# Side-chain substitutions in a nanobody designed against a wheat rhodanese domain

The target was a rhodanese domain-containing protein from wheat (Triticum aestivum), and the sequence used may represent one domain of it. The site combined a largely nonpolar helical surface with neighboring loops, and the binder was a nanobody (VHH).

Target sequence: MASAGKEEQVSATPTVDAGQARALLSSGGGGHAYLDVRLPVDFDKDHAAGAVNVPYYLAVTPQGKEKNPKFLEEVGARYGKEQHLVVACRTGVRSKLATADLVNAGYKNARSLQGGYVAFLQSAAADQQPAPQ

Starting nanobody sequence: EVQLVESGGGVVQPGGSLRLSCAASGSISSMLMMAWYRQAPGKQRELVALILKSGGILSADSVKGRFTISRVNAKDTVYLQMNSLRPEDTALYYCYMIDQSGRDYKTYWGQGTLVTVSS

Modelled complex:
């Protein structure tokens, strides 16, 4: 019997960089949606244009995190499995977990936003020069 | 439509402090993010520190513990308190803000204020 010891090469969670995400989500891009997985209280303060909020955690405190048990159900209420999703949190850590859950549930076009909402906002700065006086 | 004017740069010895100000010609309370970037001669422009509309702050590792970004919305002004300055902090410092405009974003840059740290 061959020792097929490498049965589980865990694939990295699919990602997209912030500049590419901005281009895909622009008004002419069509077909891509920004799925914001932050807490509703943070989403309500500010978010990317056109973003839809489905929180991955219901609470995040120094003592722990309370996962949203309806995360997949709530995403499914908004999107079909073929939807191209840019999945984002503040800095990209939570959205990698959320993206892994989505991909395992059949959302094969979900990708985690590298650097999260912060990188998304910074990406506009990369192509701009300081304004002249 | 919003203009940003930085001030507070100058020449300072290593270990010294400076406070940079970025005065906006309009309200900053709706800005999604306000930030300080810097560019040293021959180097790429880099983030120094940012503050989100929500109040979240992020700083570059090279300045953590030494530089603090803050804002006073009532004055439409963003600040960078720079302590324990080092020669490698020498750069032109730019204020940056980004706001929502419909489905797009508007970005604003100041002209920069020069910080020179020289022994």
């Amino acid at each position: 019997m061959a020792s097929a010891g490498k049965e589980e090469q865990v694939s990295a969670t699919p990602t997209v960089d912030a500049g590419q995400a901005r281009a895909l989500l622009s008004s002419g891009g069509g077909g891509h949606a920004y799925l914001d997985v932050r807490l509703p209280v943070d989403f309500d303060k500010d978010h990317a244009a056109g973003a839809v909020n489905v929180p991955y955690y219901l609470a995040v405190t120094p003592q722990g995190k309370e996962k949203n048990p309806k995360f997949l159900e709530e995403v499914g209420a908004r999107y079909g499995k073929e939807q191209h999703l840019v999945v984002a949190c503040r800095t990209g850590v939570r959205s990698k977990l959320a993206t892994a859950d989505l991909v395992n549930a059949g959302y094969k076009n979900a990708r985690s936003l590298q650097g999260g909402y912060v990188a998304f906002l910074q990406s506009a700065a990369a192509d701009q020069q300081p304004a002249p006086q | 439509e919003v203009q940003l004017v930085e001030s507070g740069g100058g020449v300072v010895q290593p270990g010294g402090s400076l406070r940079l100000s970025c005065a906006a010609s309009g309200s900053i309370s709706s800005m999604l993010m306000m930030a300080w970037y810097r560019q040293a001669p021959g180097k790429q422009r880099e983030l120094v520190a940012l503050i989100l509309k929500s109040g979240g702050i992020l700083s570059a590792d090279s300045v953590k513990g030494r530089f603090t970004i803050s804002r006073v919305n009532a004055k439409d002004t963003v600040y960078l308190q720079m302590n324990s300055l080092r020669p490698e902090d020498t750069a032109l410092y730019y204020c940056y803000m980004i706001d929502q405009s419909g489905r797009d974003y508007k970005t604003y840059w100041g002209q920069g204020t020069l910080v020179t740290v020289s022994s």

Residues are numbered sequentially along each chain, not by an antibody scheme. The helical part of the target site comprised K45, Y117, V118, F120, L121, Q122, A124, A125 and Q128. Loops contributed D46 to A49, R90, T91, Q129 and P130. The starting nanobody met the target with all three complementarity-determining regions (CDRs) and several framework residues.

All structures and changes in binding described here came from computation, not experiment. Each variant was made from the best design so far and compared with it.

## 1. L to F at position 52 and Y to K at position 105

Substituting L to F at position 52 in CDR2 and Y to K at position 105 in CDR3 greatly reduced predicted binding. Binder L52 had rested against target V118, while binder Y105 had contacted target F120 and hydrogen-bonded to the backbone of target A49. The variant could not be placed reliably on the target, so its contacts were unknown. Extra bulk at 52 or loss of the aromatic ring at 105 could have been responsible. The starting design was retained.

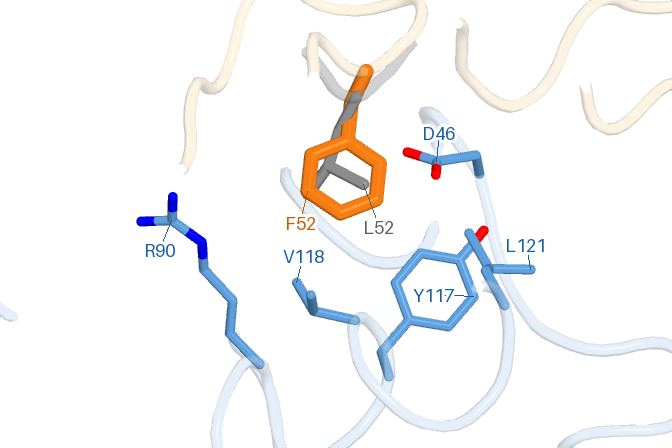
L to F at position 52, overlaid on the earlier design's pose, with the old side chain in gray, the new one in orange and target D46, R90, Y117, V118 and L121 in blue. Here and below, any dashes link polar atoms that lie close in one sampled model; the text goes by what most predictions agree on, which may be fewer bonds.

## 2. Y to M at position 96 and I to K at position 98

The variant with Y to M at position 96 and I to K at position 98, both in CDR3, was expected to be a much weaker binder. Binder Y96 had lain against target A125 and hydrogen-bonded to the target backbone at L121 and A125. Binder I98 had contacted target L121. No reliable complex emerged. A charged lysine beside that leucine was a plausible cause, although the substitutions were not separated. Neither was kept.

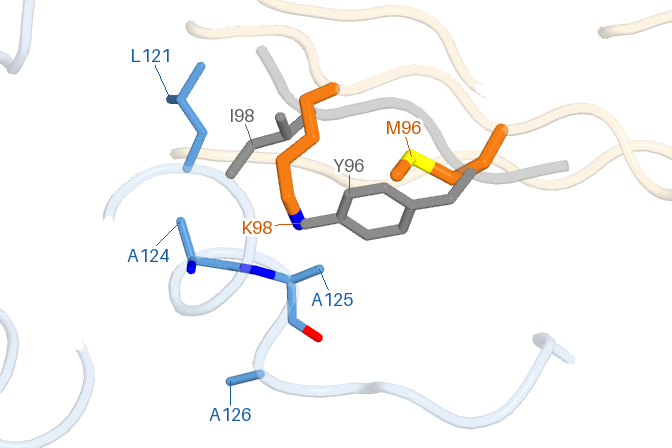
Y to M at position 96 and I to K at position 98, with target L121, A124, A125 and A126.

## 3. S to A at position 54, L to F at position 58 and I to M at position 98

With S to A at position 54, L to F at position 58 and I to M at position 98, predicted affinity decreased sharply. In CDR2, S54 had contacted target K45 and L58 had only grazed target V118. In CDR3, I98 had sat against target L121. The variant's position on the target was uncertain, leaving no contacts to show which substitution mattered. The starting design remained the best design so far.

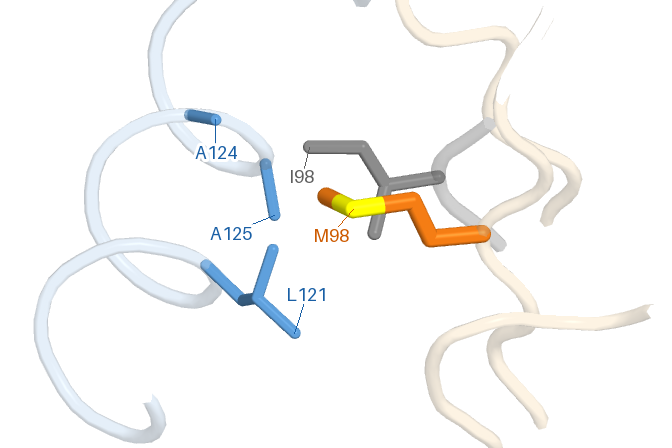
I to M at position 98, with target L121, A124 and A125.

## 4. Q to L at position 100

Changing Q to L at position 100 in CDR3 improved predicted binding. Both side chains contacted target A49, and in the variant binder Y105 also settled against that alanine. Leucine probably suited the alanine's methyl group better than the polar amide of glutamine did. This variant became the best design so far.

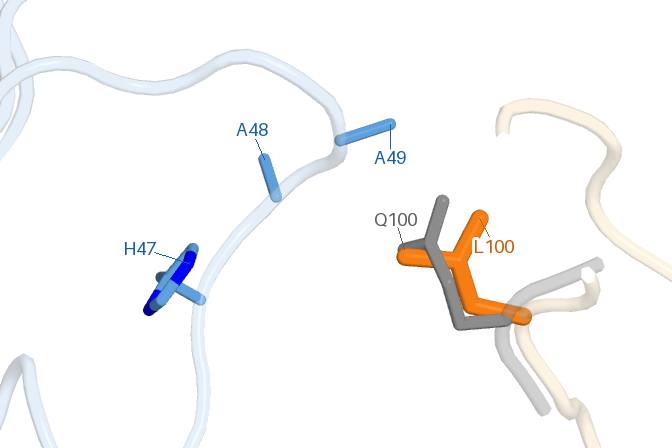
Q to L at position 100, with target H47, A48 and A49.

## 5. K to Y at position 53

The substitution K to Y at position 53 in CDR2 was expected to hurt binding. Tyrosine preserved the contact with target D46 but lacked the positive charge that may have made lysine a good neighbor for an aspartate. Elsewhere, the backbone of binder I57 gained a hydrogen bond to target R90, while binder Y96 lost its bond to the backbone of target A125. K53 was retained.

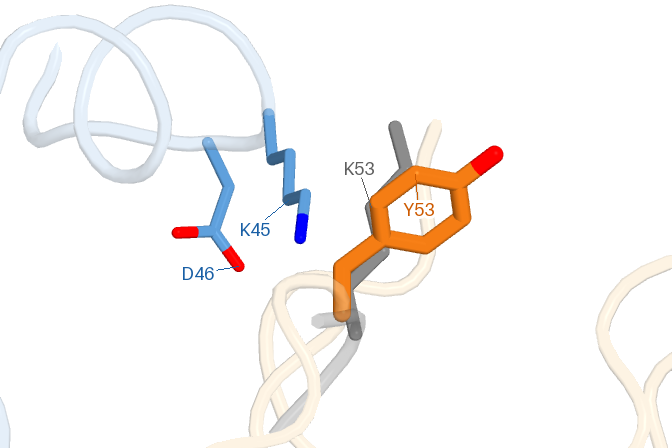
K to Y at position 53, with target K45 and D46.

## 6. G to Y at position 56

With G to Y at position 56 in CDR2, predicted affinity increased. Glycine had scarcely reached target R90, whereas tyrosine lay against both R90 and V118 of the target. An aromatic ring can stack on arginine and cover a nonpolar valine, and this apparently outweighed the lost contact between binder T107 and target A124. Y56 joined L100 in the best design so far.

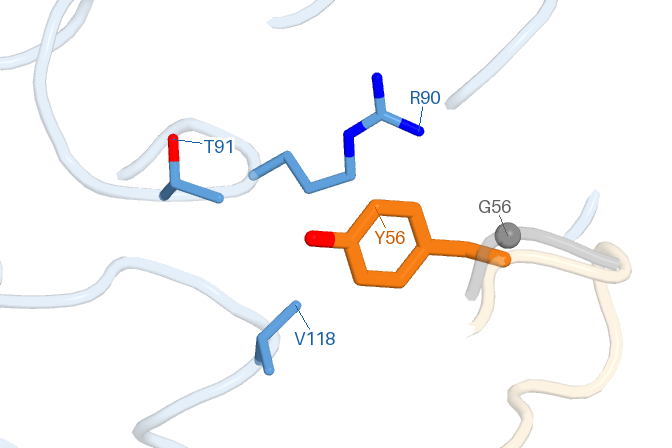
G to Y at position 56, with target R90, T91 and V118.

## 7. L to K at position 52

Substituting L to K at position 52 in CDR2 was expected to give a far weaker binder. In the best design so far, L52 contacted target Y117, but the variant yielded no dependable binding geometry. Burying a charge beside that ring, with the positively charged target R90 nearby, was probably unfavorable. The leucine was kept.

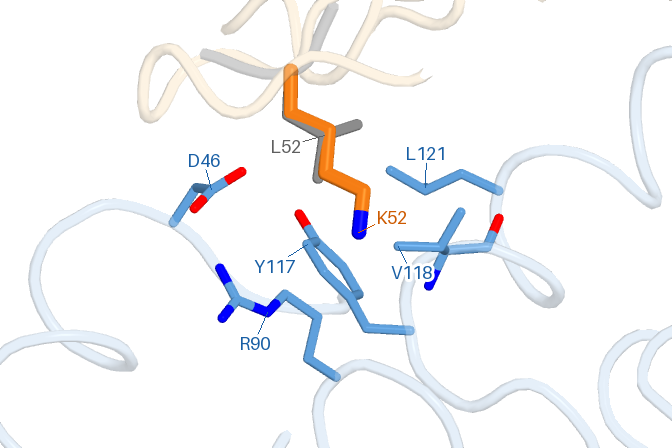
L to K at position 52, overlaid on the earlier design's pose, with target D46, R90, Y117, V118 and L121.

## 8. L to G at position 50 and L to F at position 58

Together, L to G at position 50 and L to F at position 58 improved predicted binding. The two CDR2 positions effectively exchanged roles. Binder L50 had contacted target V118 and Q122, and G50 made no consistent contact. Binder L58 had only brushed those same residues, and F58 rested against both. Binder M33 also gained a contact with target Q122, while binder Y94 lost one with target P130.

Removing the leucine may have made room for the larger ring, but neither substitution was tested alone. Both were adopted.

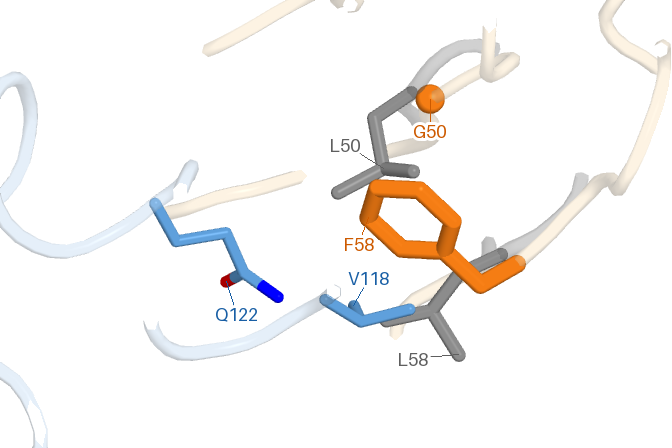
L to G at position 50 and L to F at position 58, with target V118 and Q122.

## 9. Y to T at position 56

Changing Y to T at position 56 caused a large decrease in predicted affinity. Threonine still contacted target R90 but no longer reached target V118, and binder F58 lost its contact with target Q122. The short side chain seemed unable to bridge the target's loop and helix as tyrosine had. Y56 stayed.

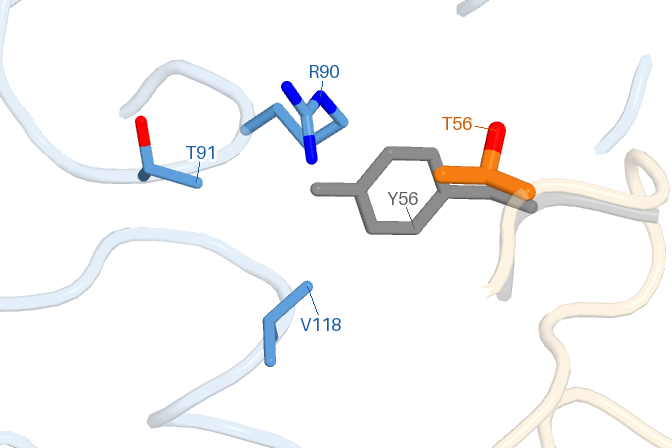
Y to T at position 56, with target R90, T91 and V118.

## 10. Y to W at position 56 and F to R at position 58

The combination of Y to W at position 56 and F to R at position 58 was expected to hurt binding severely. Binder Y56 had covered target R90 and V118, and binder F58 had covered target V118 and Q122. No trustworthy complex was obtained for the variant. Tryptophan may have been too bulky, or arginine poorly suited to the nonpolar valine. Both substitutions were discarded.

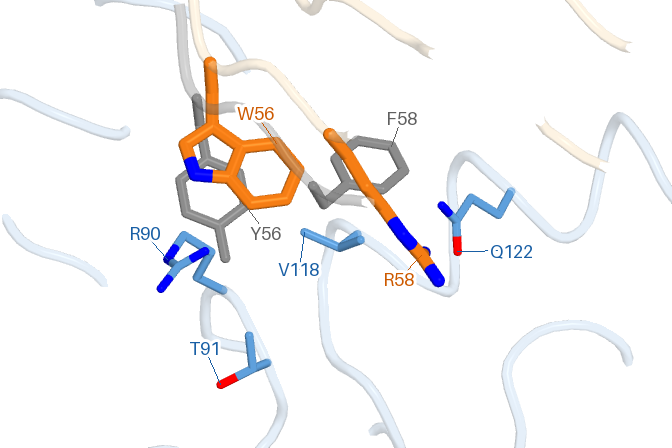
Y to W at position 56 and F to R at position 58, with target R90, T91, V118 and Q122.

## 11. Y to L at position 105

With Y to L at position 105 in CDR3, predicted binding was greatly reduced. The tyrosine had contacted target A49 and F120 and hydrogen-bonded to the A49 backbone. The variant could not be positioned with confidence. Leucine is hydrophobic but has neither a flat ring nor a hydroxyl, which suggested that hydrophobicity alone was insufficient here. Y105 was retained.

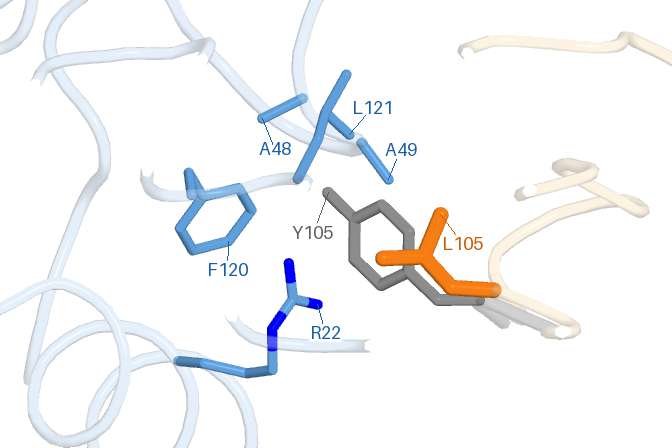
Y to L at position 105, with target R22, A48, A49, F120 and L121.

## 12. Y to G at position 56 and I to V at position 98

The variant carrying Y to G at position 56 and I to V at position 98 was expected to be a much weaker binder. Binder G56 lost the tyrosine's contact with target V118 and only skimmed target R90. Binder V98, one carbon smaller than isoleucine, hardly reached target L121. Both losses could have contributed, although variant 6 suggested that removing the tyrosine explained at least part of the result. The variant was set aside.

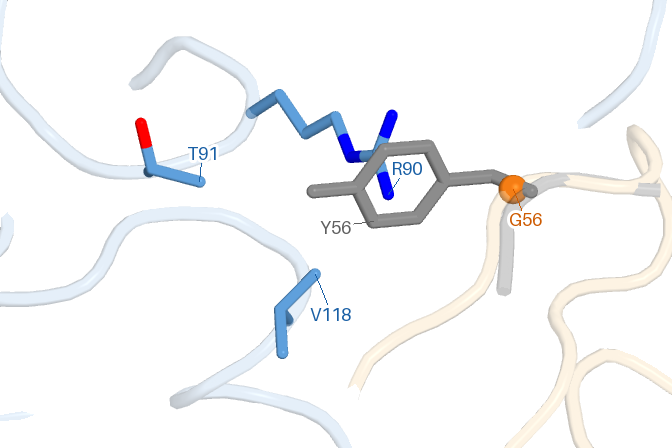
Y to G at position 56, with target R90, T91 and V118.

## 13. F to D at position 58

After substitution of F to D at position 58, predicted affinity decreased. Aspartate maintained contact with target V118 and replaced the ring's contact with target Q122 by a hydrogen bond. That bond probably did not repay the loss of nonpolar surface and the cost of stripping water from a carboxylate. F58 was kept.

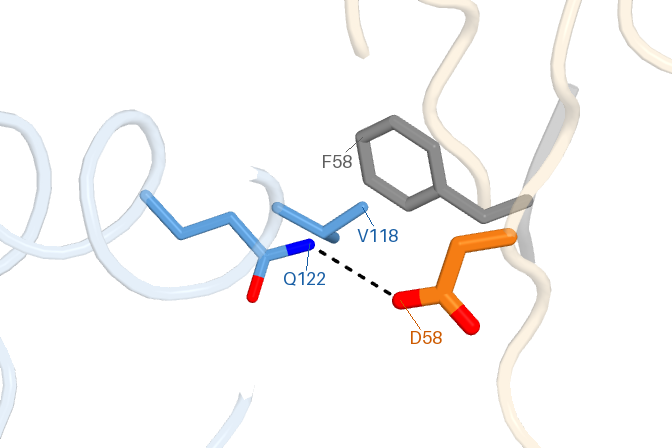
F to D at position 58, with target V118 and Q122.

## 14. S to G at position 54, Y to M at position 96 and T to V at position 107

Combining S to G at position 54, Y to M at position 96 and T to V at position 107 was expected to help binding. In CDR2, S54 had contacted target K45, whereas the G54 backbone hydrogen-bonded to target D46. In CDR3, M96 stayed against target A125 without the tyrosine's hydrogen bond to its backbone. Binder V107 exchanged threonine's hydrogen bond to target Q128 for close contact with target A124, A125 and Q128.

Binder Y105 also gained a contact with target L121, and binder W109 a hydrogen bond to the backbone of target Q128. Binder Y37 and F58 lost contact with target A125 and Q122, respectively. Nonpolar side chains may have fitted the alanine-rich end of the helix better, but no single substitution could be credited. All three entered the best design so far.

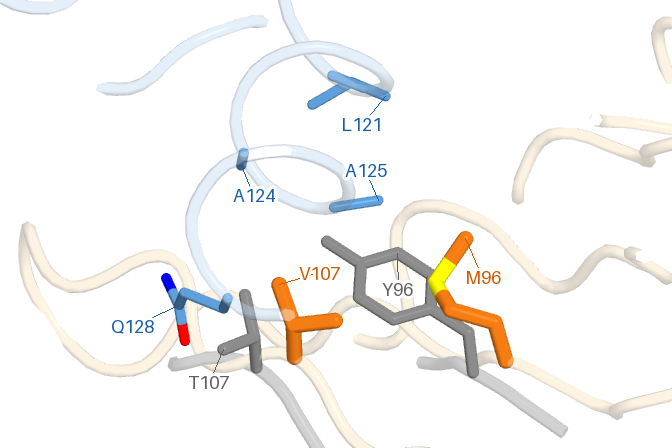
T to V at position 107 and Y to M at position 96, with target L121, A124, A125 and Q128.

## 15. L to F at position 32 and Y to G at position 56

Substituting L to F at position 32 in CDR1 and Y to G at position 56 in CDR2 strongly reduced predicted binding. Binder L32 had contacted target L121, and F32 additionally reached target D46, H47 and Y117. Binder G56 gave up target V118 and made only marginal contact with target R90. The backbone of binder I57 gained a hydrogen bond to target R90, while binder K53 lost contact with target D46. The wider reach of F32 apparently did not compensate for removing Y56, though its own effect was not isolated. Neither substitution was kept.

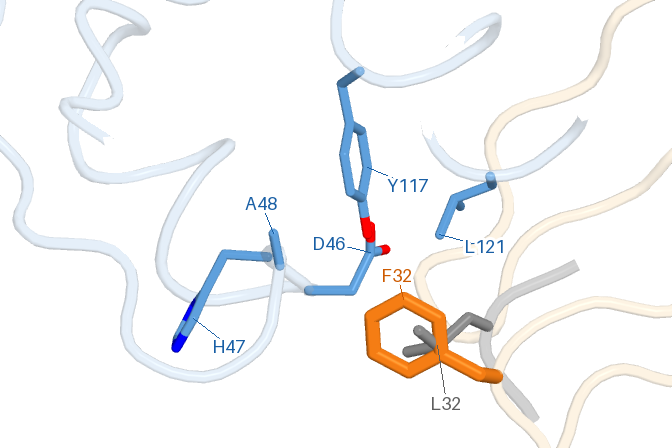
L to F at position 32, with target D46, H47, A48, Y117 and L121.

## The resulting design

Variant 14 was the best overall and was expected to be a far stronger binder than the starting nanobody. It differed from the start by G50, G54, Y56, F58, M96, L100 and V107, and its interface was predicted with confidence.

Final nanobody sequence: EVQLVESGGGVVQPGGSLRLSCAASGSISSMLMMAWYRQAPGKQRELVAGILKGGYIFSADSVKGRFTISRVNAKDTVYLQMNSLRPEDTALYYCMMIDLSGRDYKVYWGQGTLVTVSS

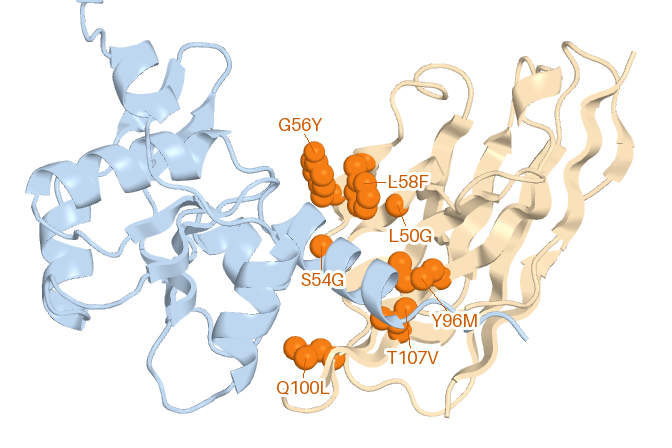
The whole final complex, with the target in pale blue, the binder in pale orange and side chains that differ from the start as orange spheres.

## What the predictions favored at this site

The predictions favored nonpolar coverage of the target helix, with tyrosines linking it to the adjacent loops. Binder Y56 spanned target R90 and V118. Binder Y105 joined target A49 to F120 and L121 while hydrogen-bonding to the A49 backbone. Single substitutions also supported leucine at binder position 52 against target Y117, lysine at 53 beside target D46, phenylalanine at 58 over target V118 and leucine at 100 against target A49.

Along the helix, binder L32, M33 and I98 surrounded target L121, and binder M96, V107 and W109 covered the region around target A125. Support for binder G50, G54, M96 and V107 came only from combined substitutions. Every variant that replaced binder I98 was predicted to bind much more weakly, but each also carried other changes.

The predictions argued against placing a charge at binder position 52 or 58, removing the charge at 53, or trading the tyrosine at 56 or 105 for a smaller side chain. An added hydrogen bond or a broader contact did not improve predicted binding when it came at the cost of an aromatic ring over target V118.